User: What are the target and the starting design, and how do they fit together?

Reply: The target is a transcriptional regulator from Archaeoglobus, possibly a single domain of it: MDSESDIPKLKSEEEIREILKVISRKGVGEILKSLRNSPKKFSQIMFETRLNPSIIDRHLKALSKLGLVTKEGENYKLTSCGVYVLKIFDDLYKAINP

The starting design is an 81-residue minibinder: NNFVSEKSIALRKILRPLDKQYNKKLAKLIELEAAGKTGSKEYKKNYAEAMKLLKQYDKYYEMLNEAEKEDEEEDKKRKKQ

All structures and outcomes here come from computation, not from measurements of affinity.

Two binder helices meet the target. From the second, Tyr47, Met51, Leu54, Tyr57 and Tyr61 cover a hydrophobic patch formed by target Phe42, Met46, Phe47 and Pro53. Binder Asp58 hydrogen-bonds to target Ser43, and binder Tyr61 to target Asp57 and Tyr76. Binder Glu62 and Glu68 form salt bridges with target Lys71 and Lys61, respectively.

From the first helix, Asp19 touches target Pro53, Tyr22 touches target Met46, and Leu26, Ile30 and Glu33 gather around target Arg50. This design is the initial incumbent, the one an edit must beat.

User: Would p.Asn65Leu hurt how the binder sticks to the target?

Reply: No, it should help, and the variant becomes the incumbent. Binder Asn65, in the second helix, only grazes target Lys71 and Tyr76, whereas leucine settles against Lys71. Lysine has a long hydrocarbon stem, which plausibly suits a nonpolar neighbour. The predicted gain comes despite binder Tyr61 losing its hydrogen bond to target Tyr76.

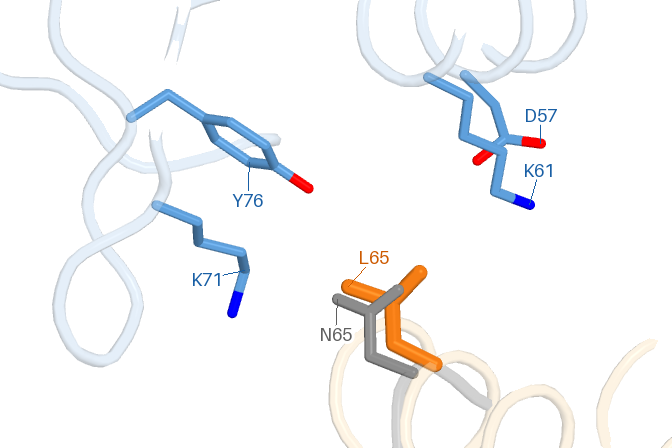
The p.Asn65Leu site near target Lys71 and Tyr76, with the old side chain gray, the new one orange and target residues blue. In every panel, a dashed line is a polar contact in that particular model; a bond that most other predictions lack is treated as absent in the text.

User: If p.Tyr57Val were built, would it beat the incumbent?

Reply: Probably not; it is predicted to fall far short. Binder Tyr57 spans target Phe42, Met46 and Pro53. Valine keeps the first two but misses Pro53, suggesting that a small branched side chain cannot cover this patch as the ring does.

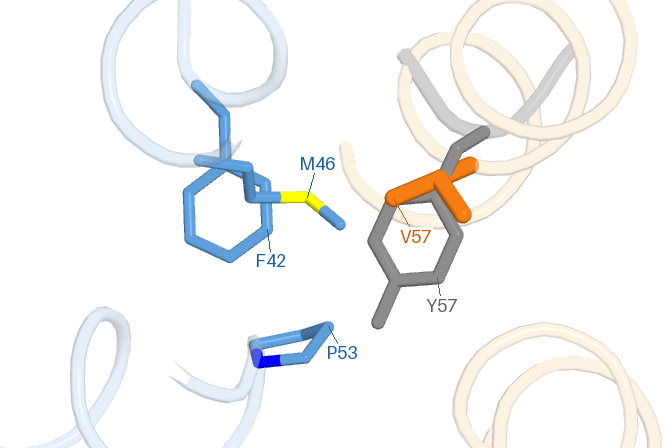
The p.Tyr57Val edit beside target Phe42, Met46 and Pro53.

User: Does p.Tyr61Met raise, lower or preserve binding?

Reply: It lowers predicted binding sharply. Binder Tyr61 lies against target Phe42 and Asp57 and hydrogen-bonds to the latter. Methionine retains only the Phe42 contact. With neither ring nor hydroxyl, it apparently cannot serve both an aromatic and an acidic neighbour.

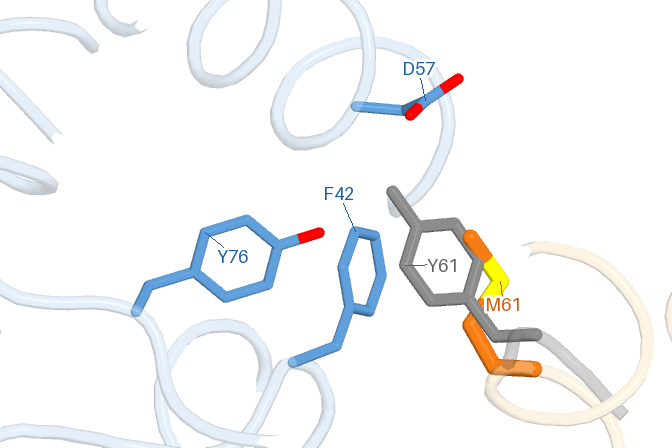
The p.Tyr61Met edit with target Phe42, Asp57 and Tyr76.

User: Is p.Tyr22Ile+p.Tyr61Ser predicted to improve on the incumbent?

Reply: No, it is a large setback, and the modelled binder shifts position. Binder Ser61 still hydrogen-bonds to target Asp57 but leaves Phe42, while binder residue 22 moves from target Met46 to Pro53.

Binder Asp19 trades target Pro53 for hydrogen bonds to Ser54, and binder Asn23 meets target Asn52. However, binder Tyr57 loses target Met46, and binder Asp58 loses its bond to the target Ser43 backbone. The new contacts seem to be poor compensation, though neither edit can be blamed alone.

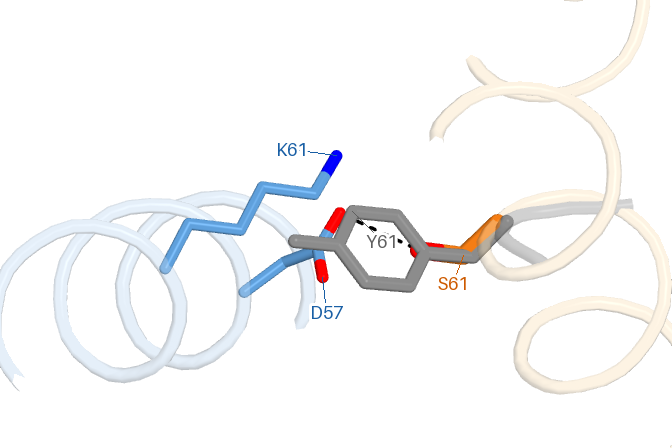
The p.Tyr61Ser edit near target Asp57 and Lys61, with the old binder laid onto the new pose.

User: Would p.Tyr61Leu+p.Glu62Tyr weaken binding?

Reply: Yes, it is predicted to hurt badly. The variant cannot be placed reliably on the target, so its contacts are unknown. Leucine cannot reproduce binder Tyr61's hydrogen bond to target Asp57, and tyrosine lacks the charge that pairs binder Glu62 with target Lys71. Either loss could contribute.

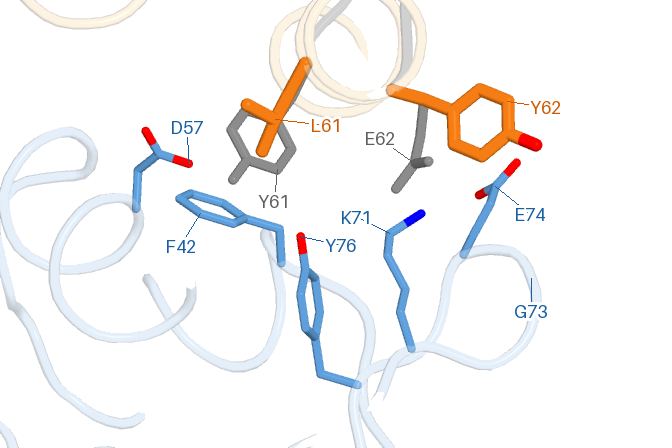
The p.Tyr61Leu+p.Glu62Tyr edits with target Phe42, Asp57, Lys71 and Glu74.

User: Suppose p.Asp19Tyr+p.Glu68Arg were made. Would it outdo the incumbent?

Reply: Most likely, yes, and it takes over as the incumbent. Binder Asp19 touches only target Pro53, while tyrosine reaches Met46, Asn52 and Pro53. Nearby, binder Tyr22 gains target Phe47.

Binder Glu68 pairs with target Lys61 but sits near the like-charged target Asp57. Arginine reverses this, bridging to Asp57 while lying near Lys61. Broader hydrophobic coverage and the switch of partner are both plausible benefits, but their shares cannot be separated.

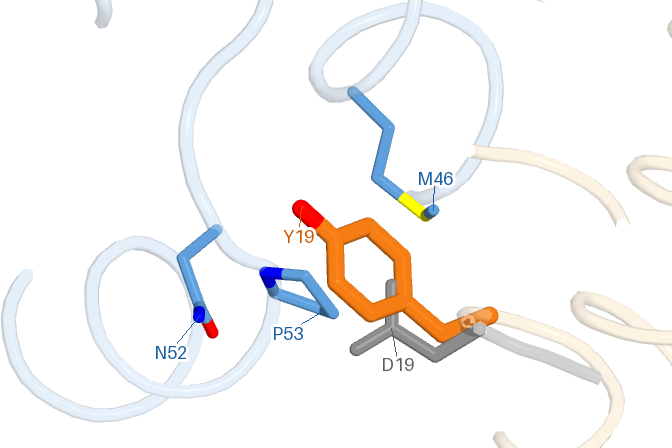
The p.Asp19Tyr edit beside target Met46, Asn52 and Pro53.

User: What does p.Leu29Val+p.Glu33Lys do to binding?

Reply: It preserves it, by prediction, and the incumbent stays. In the binder's first helix, Leu29's faint contact with target Phe47 and Glu33's salt bridge with target Arg50 both disappear. Binder Leu26 moves from target Arg50 to Phe47, while binder Tyr22 and Leu54 lose target Phe47 and Met46, respectively. This edge seems adaptable and its salt bridge dispensable.

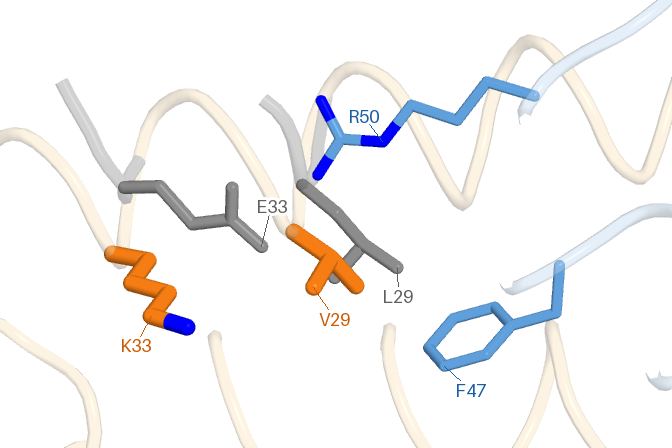
The p.Leu29Val+p.Glu33Lys edits near target Phe47 and Arg50.

User: Is p.Glu73Ala expected to be an improvement?

Reply: No, the two are roughly equal, so it is not kept. Binder position 73, late in the second helix, has no lasting contact with the target as either residue. Binder Tyr19 loses target Asn52 at no apparent cost.

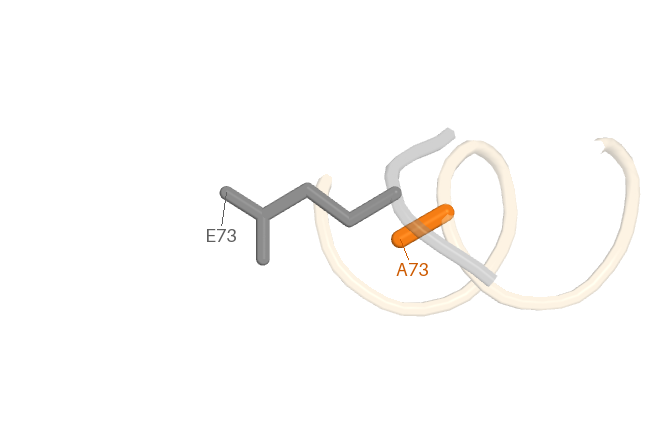
The p.Glu73Ala edit, with no target residue close enough to draw.

User: Would p.Lys55Ala hurt the binder's hold?

Reply: No, it likely has no real effect, and the incumbent is unchanged. Although binder position 55 is next to Leu54, neither lysine nor alanine there engages the target consistently, so there is probably little to lose.

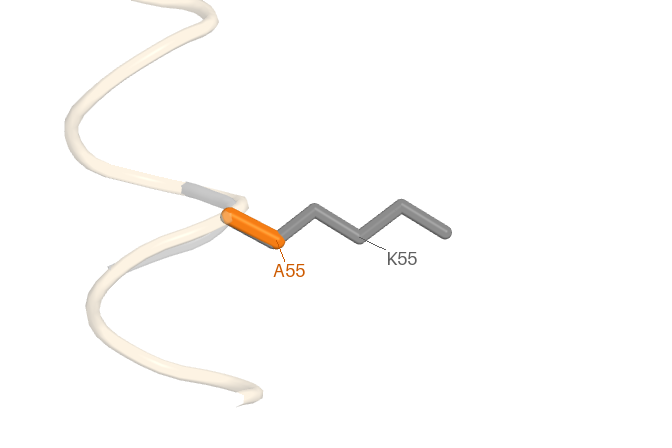
The p.Lys55Ala edit, with no target residue near enough to show.

User: Would a p.Tyr57Lys+p.Tyr61Ser variant beat the incumbent?

Reply: Probably not; it is predicted to be far weaker, with no dependable binding position. Both binder rings that meet target Phe42 are gone. Lysine would bring a charge to a hydrophobic patch, and serine offers little surface, so the result fits the earlier single edits at these positions.

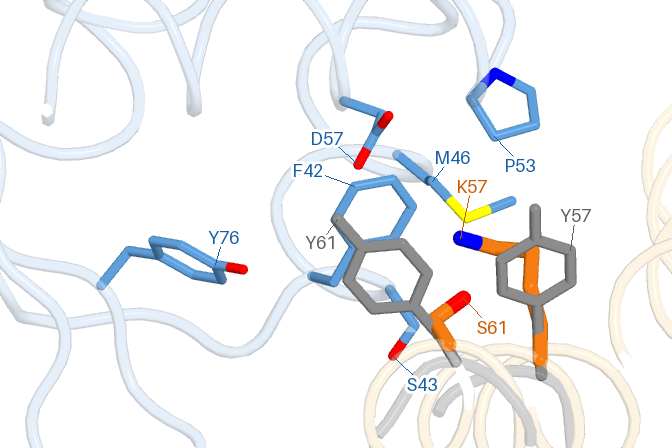
The p.Tyr57Lys+p.Tyr61Ser variant laid onto the earlier pose, near target Phe42, Met46, Pro53 and Asp57.

User: Does p.Met51Ile+p.Tyr61Asn raise, lower or preserve binding?

Reply: It lowers it in the prediction. Binder Met51 rests on target Phe47, a contact isoleucine does not sustain. Binder Asn61 just brushes target Phe42 and makes no bond to Asp57. Binder Tyr19 and Leu65 also lose target Asn52 and Lys71, respectively. Both replacements may lack reach, though the contacts do not explain why this drop is milder than with p.Tyr61Met.

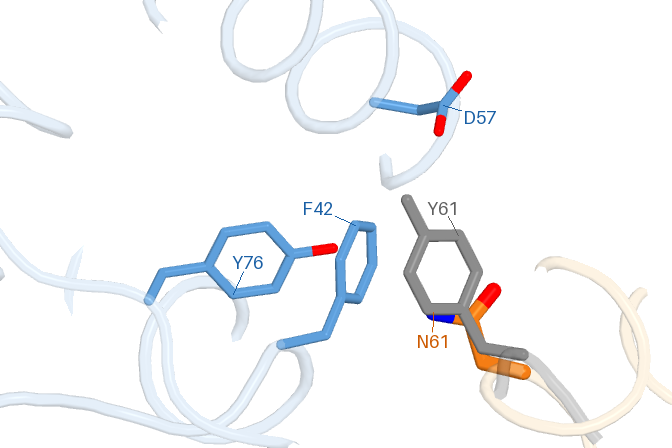
The p.Tyr61Asn edit with target Phe42, Asp57 and Tyr76.

User: Is p.Tyr22Leu+p.Glu62Gln predicted to be an advance?

Reply: No, it is a long way backward, and the model finds no trustworthy arrangement for the complex. In the incumbent, binder Tyr22 covers target Met46 and Phe47, and binder Glu62 pairs with target Lys71. Leucine removes the ring and glutamine the charge; which matters more is unresolved.

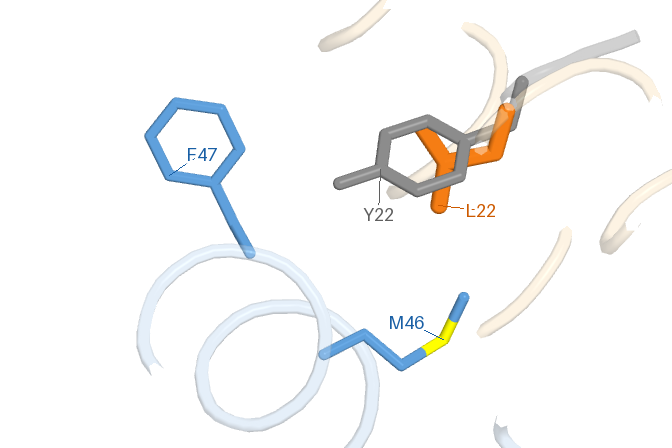
The p.Tyr22Leu edit near target Met46 and Phe47, with the variant laid onto the earlier pose.

User: Would p.Tyr57Leu+p.Glu62Tyr harm binding?

Reply: Yes, the predicted harm is large. Binder Leu57 keeps target Met46 but gives up Phe42 and Pro53. Binder Tyr62 still touches target Glu74 and removes the like-charge pairing there, but forfeits the salt bridge to Lys71. Binder Tyr19 also loses target Asn52. Reduced coverage at binder position 57 could suffice, as valine suggests, so Glu62's own importance stays uncertain.

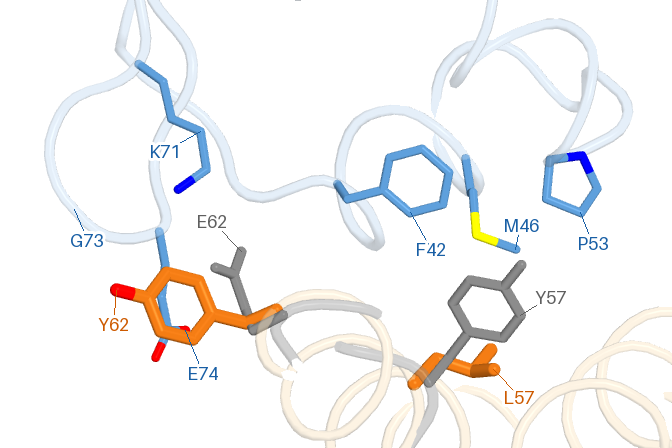
The p.Tyr57Leu+p.Glu62Tyr edits with target Phe42, Met46, Pro53, Lys71 and Glu74.

User: If p.Leu54Gln were built, would it bind better than the incumbent?

Reply: Probably not; it should fall far short, and where it would sit is uncertain. Binder Leu54 nestles among target Ser43, Met46 and Phe47. Glutamine is similar in size, but its amide needs hydrogen-bond partners that this largely nonpolar site probably cannot supply.

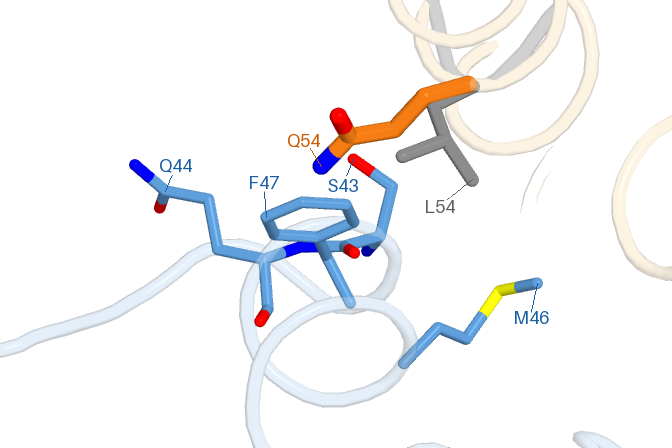
The p.Leu54Gln variant laid onto the earlier pose, beside target Ser43, Met46 and Phe47.

User: How does p.Ala67Ser affect binding?

Reply: It is expected to preserve it, leaving the incumbent in place. Binder position 67 makes no persistent target contact before or after, so the added hydroxyl appears to have nothing to engage.

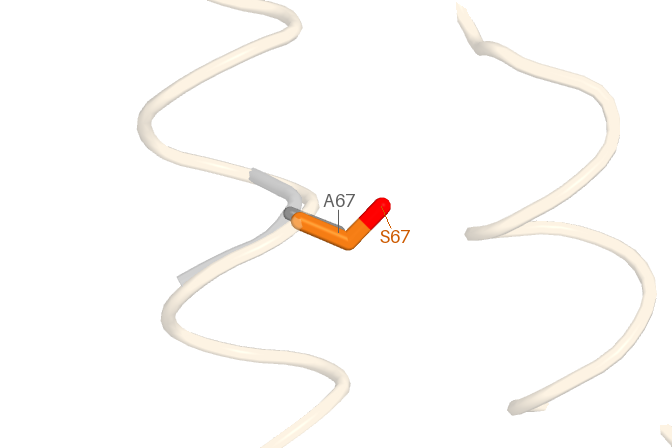
The p.Ala67Ser edit, with no target residue close enough to draw.

User: Is p.Tyr22Ile+p.Arg68Lys a predicted improvement?

Reply: No, it is a step backward. Binder Lys68 keeps the salt bridge to target Asp57, while binder Ile22 holds target Met46 but loses Phe47. Around target Phe47, binder Leu26, Leu29 and Ala50 come in as Tyr47 drops away. Binder Glu33 and Tyr19 lose target Arg50 and Asn52, respectively. The missing ring is the more visible suspect, but the lysine cannot be cleared.

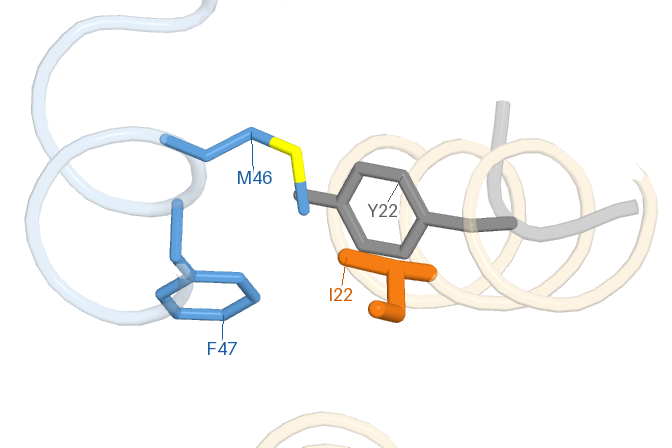
The p.Tyr22Ile edit beside target Met46 and Phe47.

User: Would p.Met63Gln loosen the binder's grip?

Reply: No, little effect is predicted, and the edit is not adopted. Neither side chain at binder position 63 stays in touch with the target. Binder Tyr19 again loses target Asn52, suggesting that this contact contributes little.

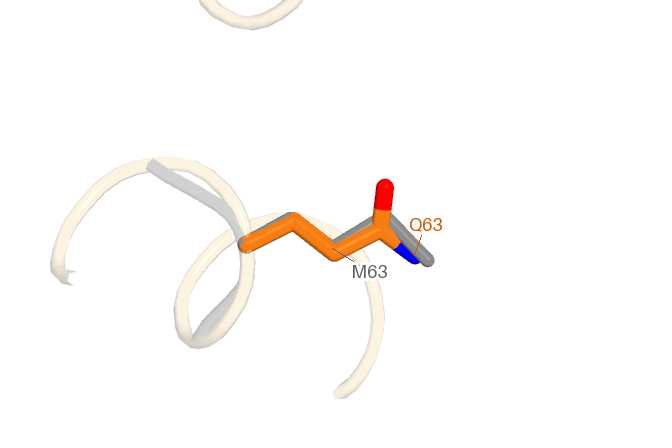
The p.Met63Gln edit, with no target residue near enough to show.

User: Which design comes out best overall?

Reply: The one carrying p.Asp19Tyr+p.Asn65Leu+p.Glu68Arg: NNFVSEKSIALRKILRPLYKQYNKKLAKLIELEAAGKTGSKEYKKNYAEAMKLLKQYDKYYEMLLEARKEDEEEDKKRKKQ

It is predicted to bind far better than the starting design, and its interface is modelled with confidence.

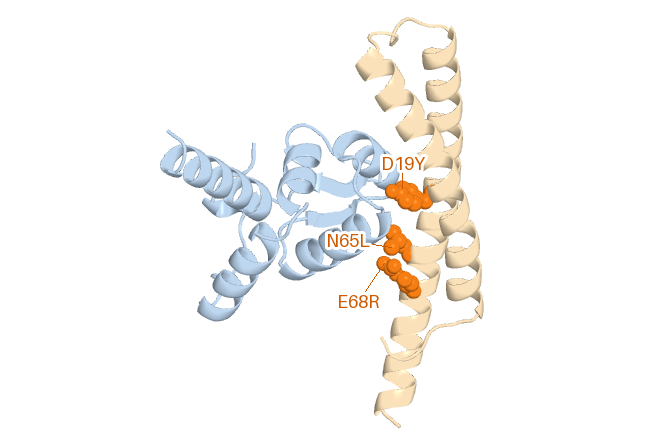
The final complex, with the target pale blue, the binder pale orange and the side chains changed from the start as orange spheres.

User: What does this target want from a binder?

Reply: The predictions favor broad coverage of target Phe42, Met46, Phe47 and Pro53. Single edits give the clearest evidence, supporting hydrophobic leucine at binder position 54, tyrosine's reach at 57, and tyrosine at 61, where it meets target Phe42 and bonds to Asp57. They also favor leucine over asparagine at binder position 65, against target Lys71.

Paired edits give weaker support for binder Tyr19 and Tyr22 over the hydrophobic patch, Met51 on target Phe47, Glu62 opposite target Lys71 and Arg68 opposite target Asp57. Binder Asp58 keeps its hydrogen bonds to target Ser43, but its value is untested.

The predictions argue against replacing the central tyrosines with smaller or nonaromatic side chains, or putting a polar one at binder position 54. They show tolerance, but no gain, for the edits at binder positions 29, 33, 55, 63, 67 and 73.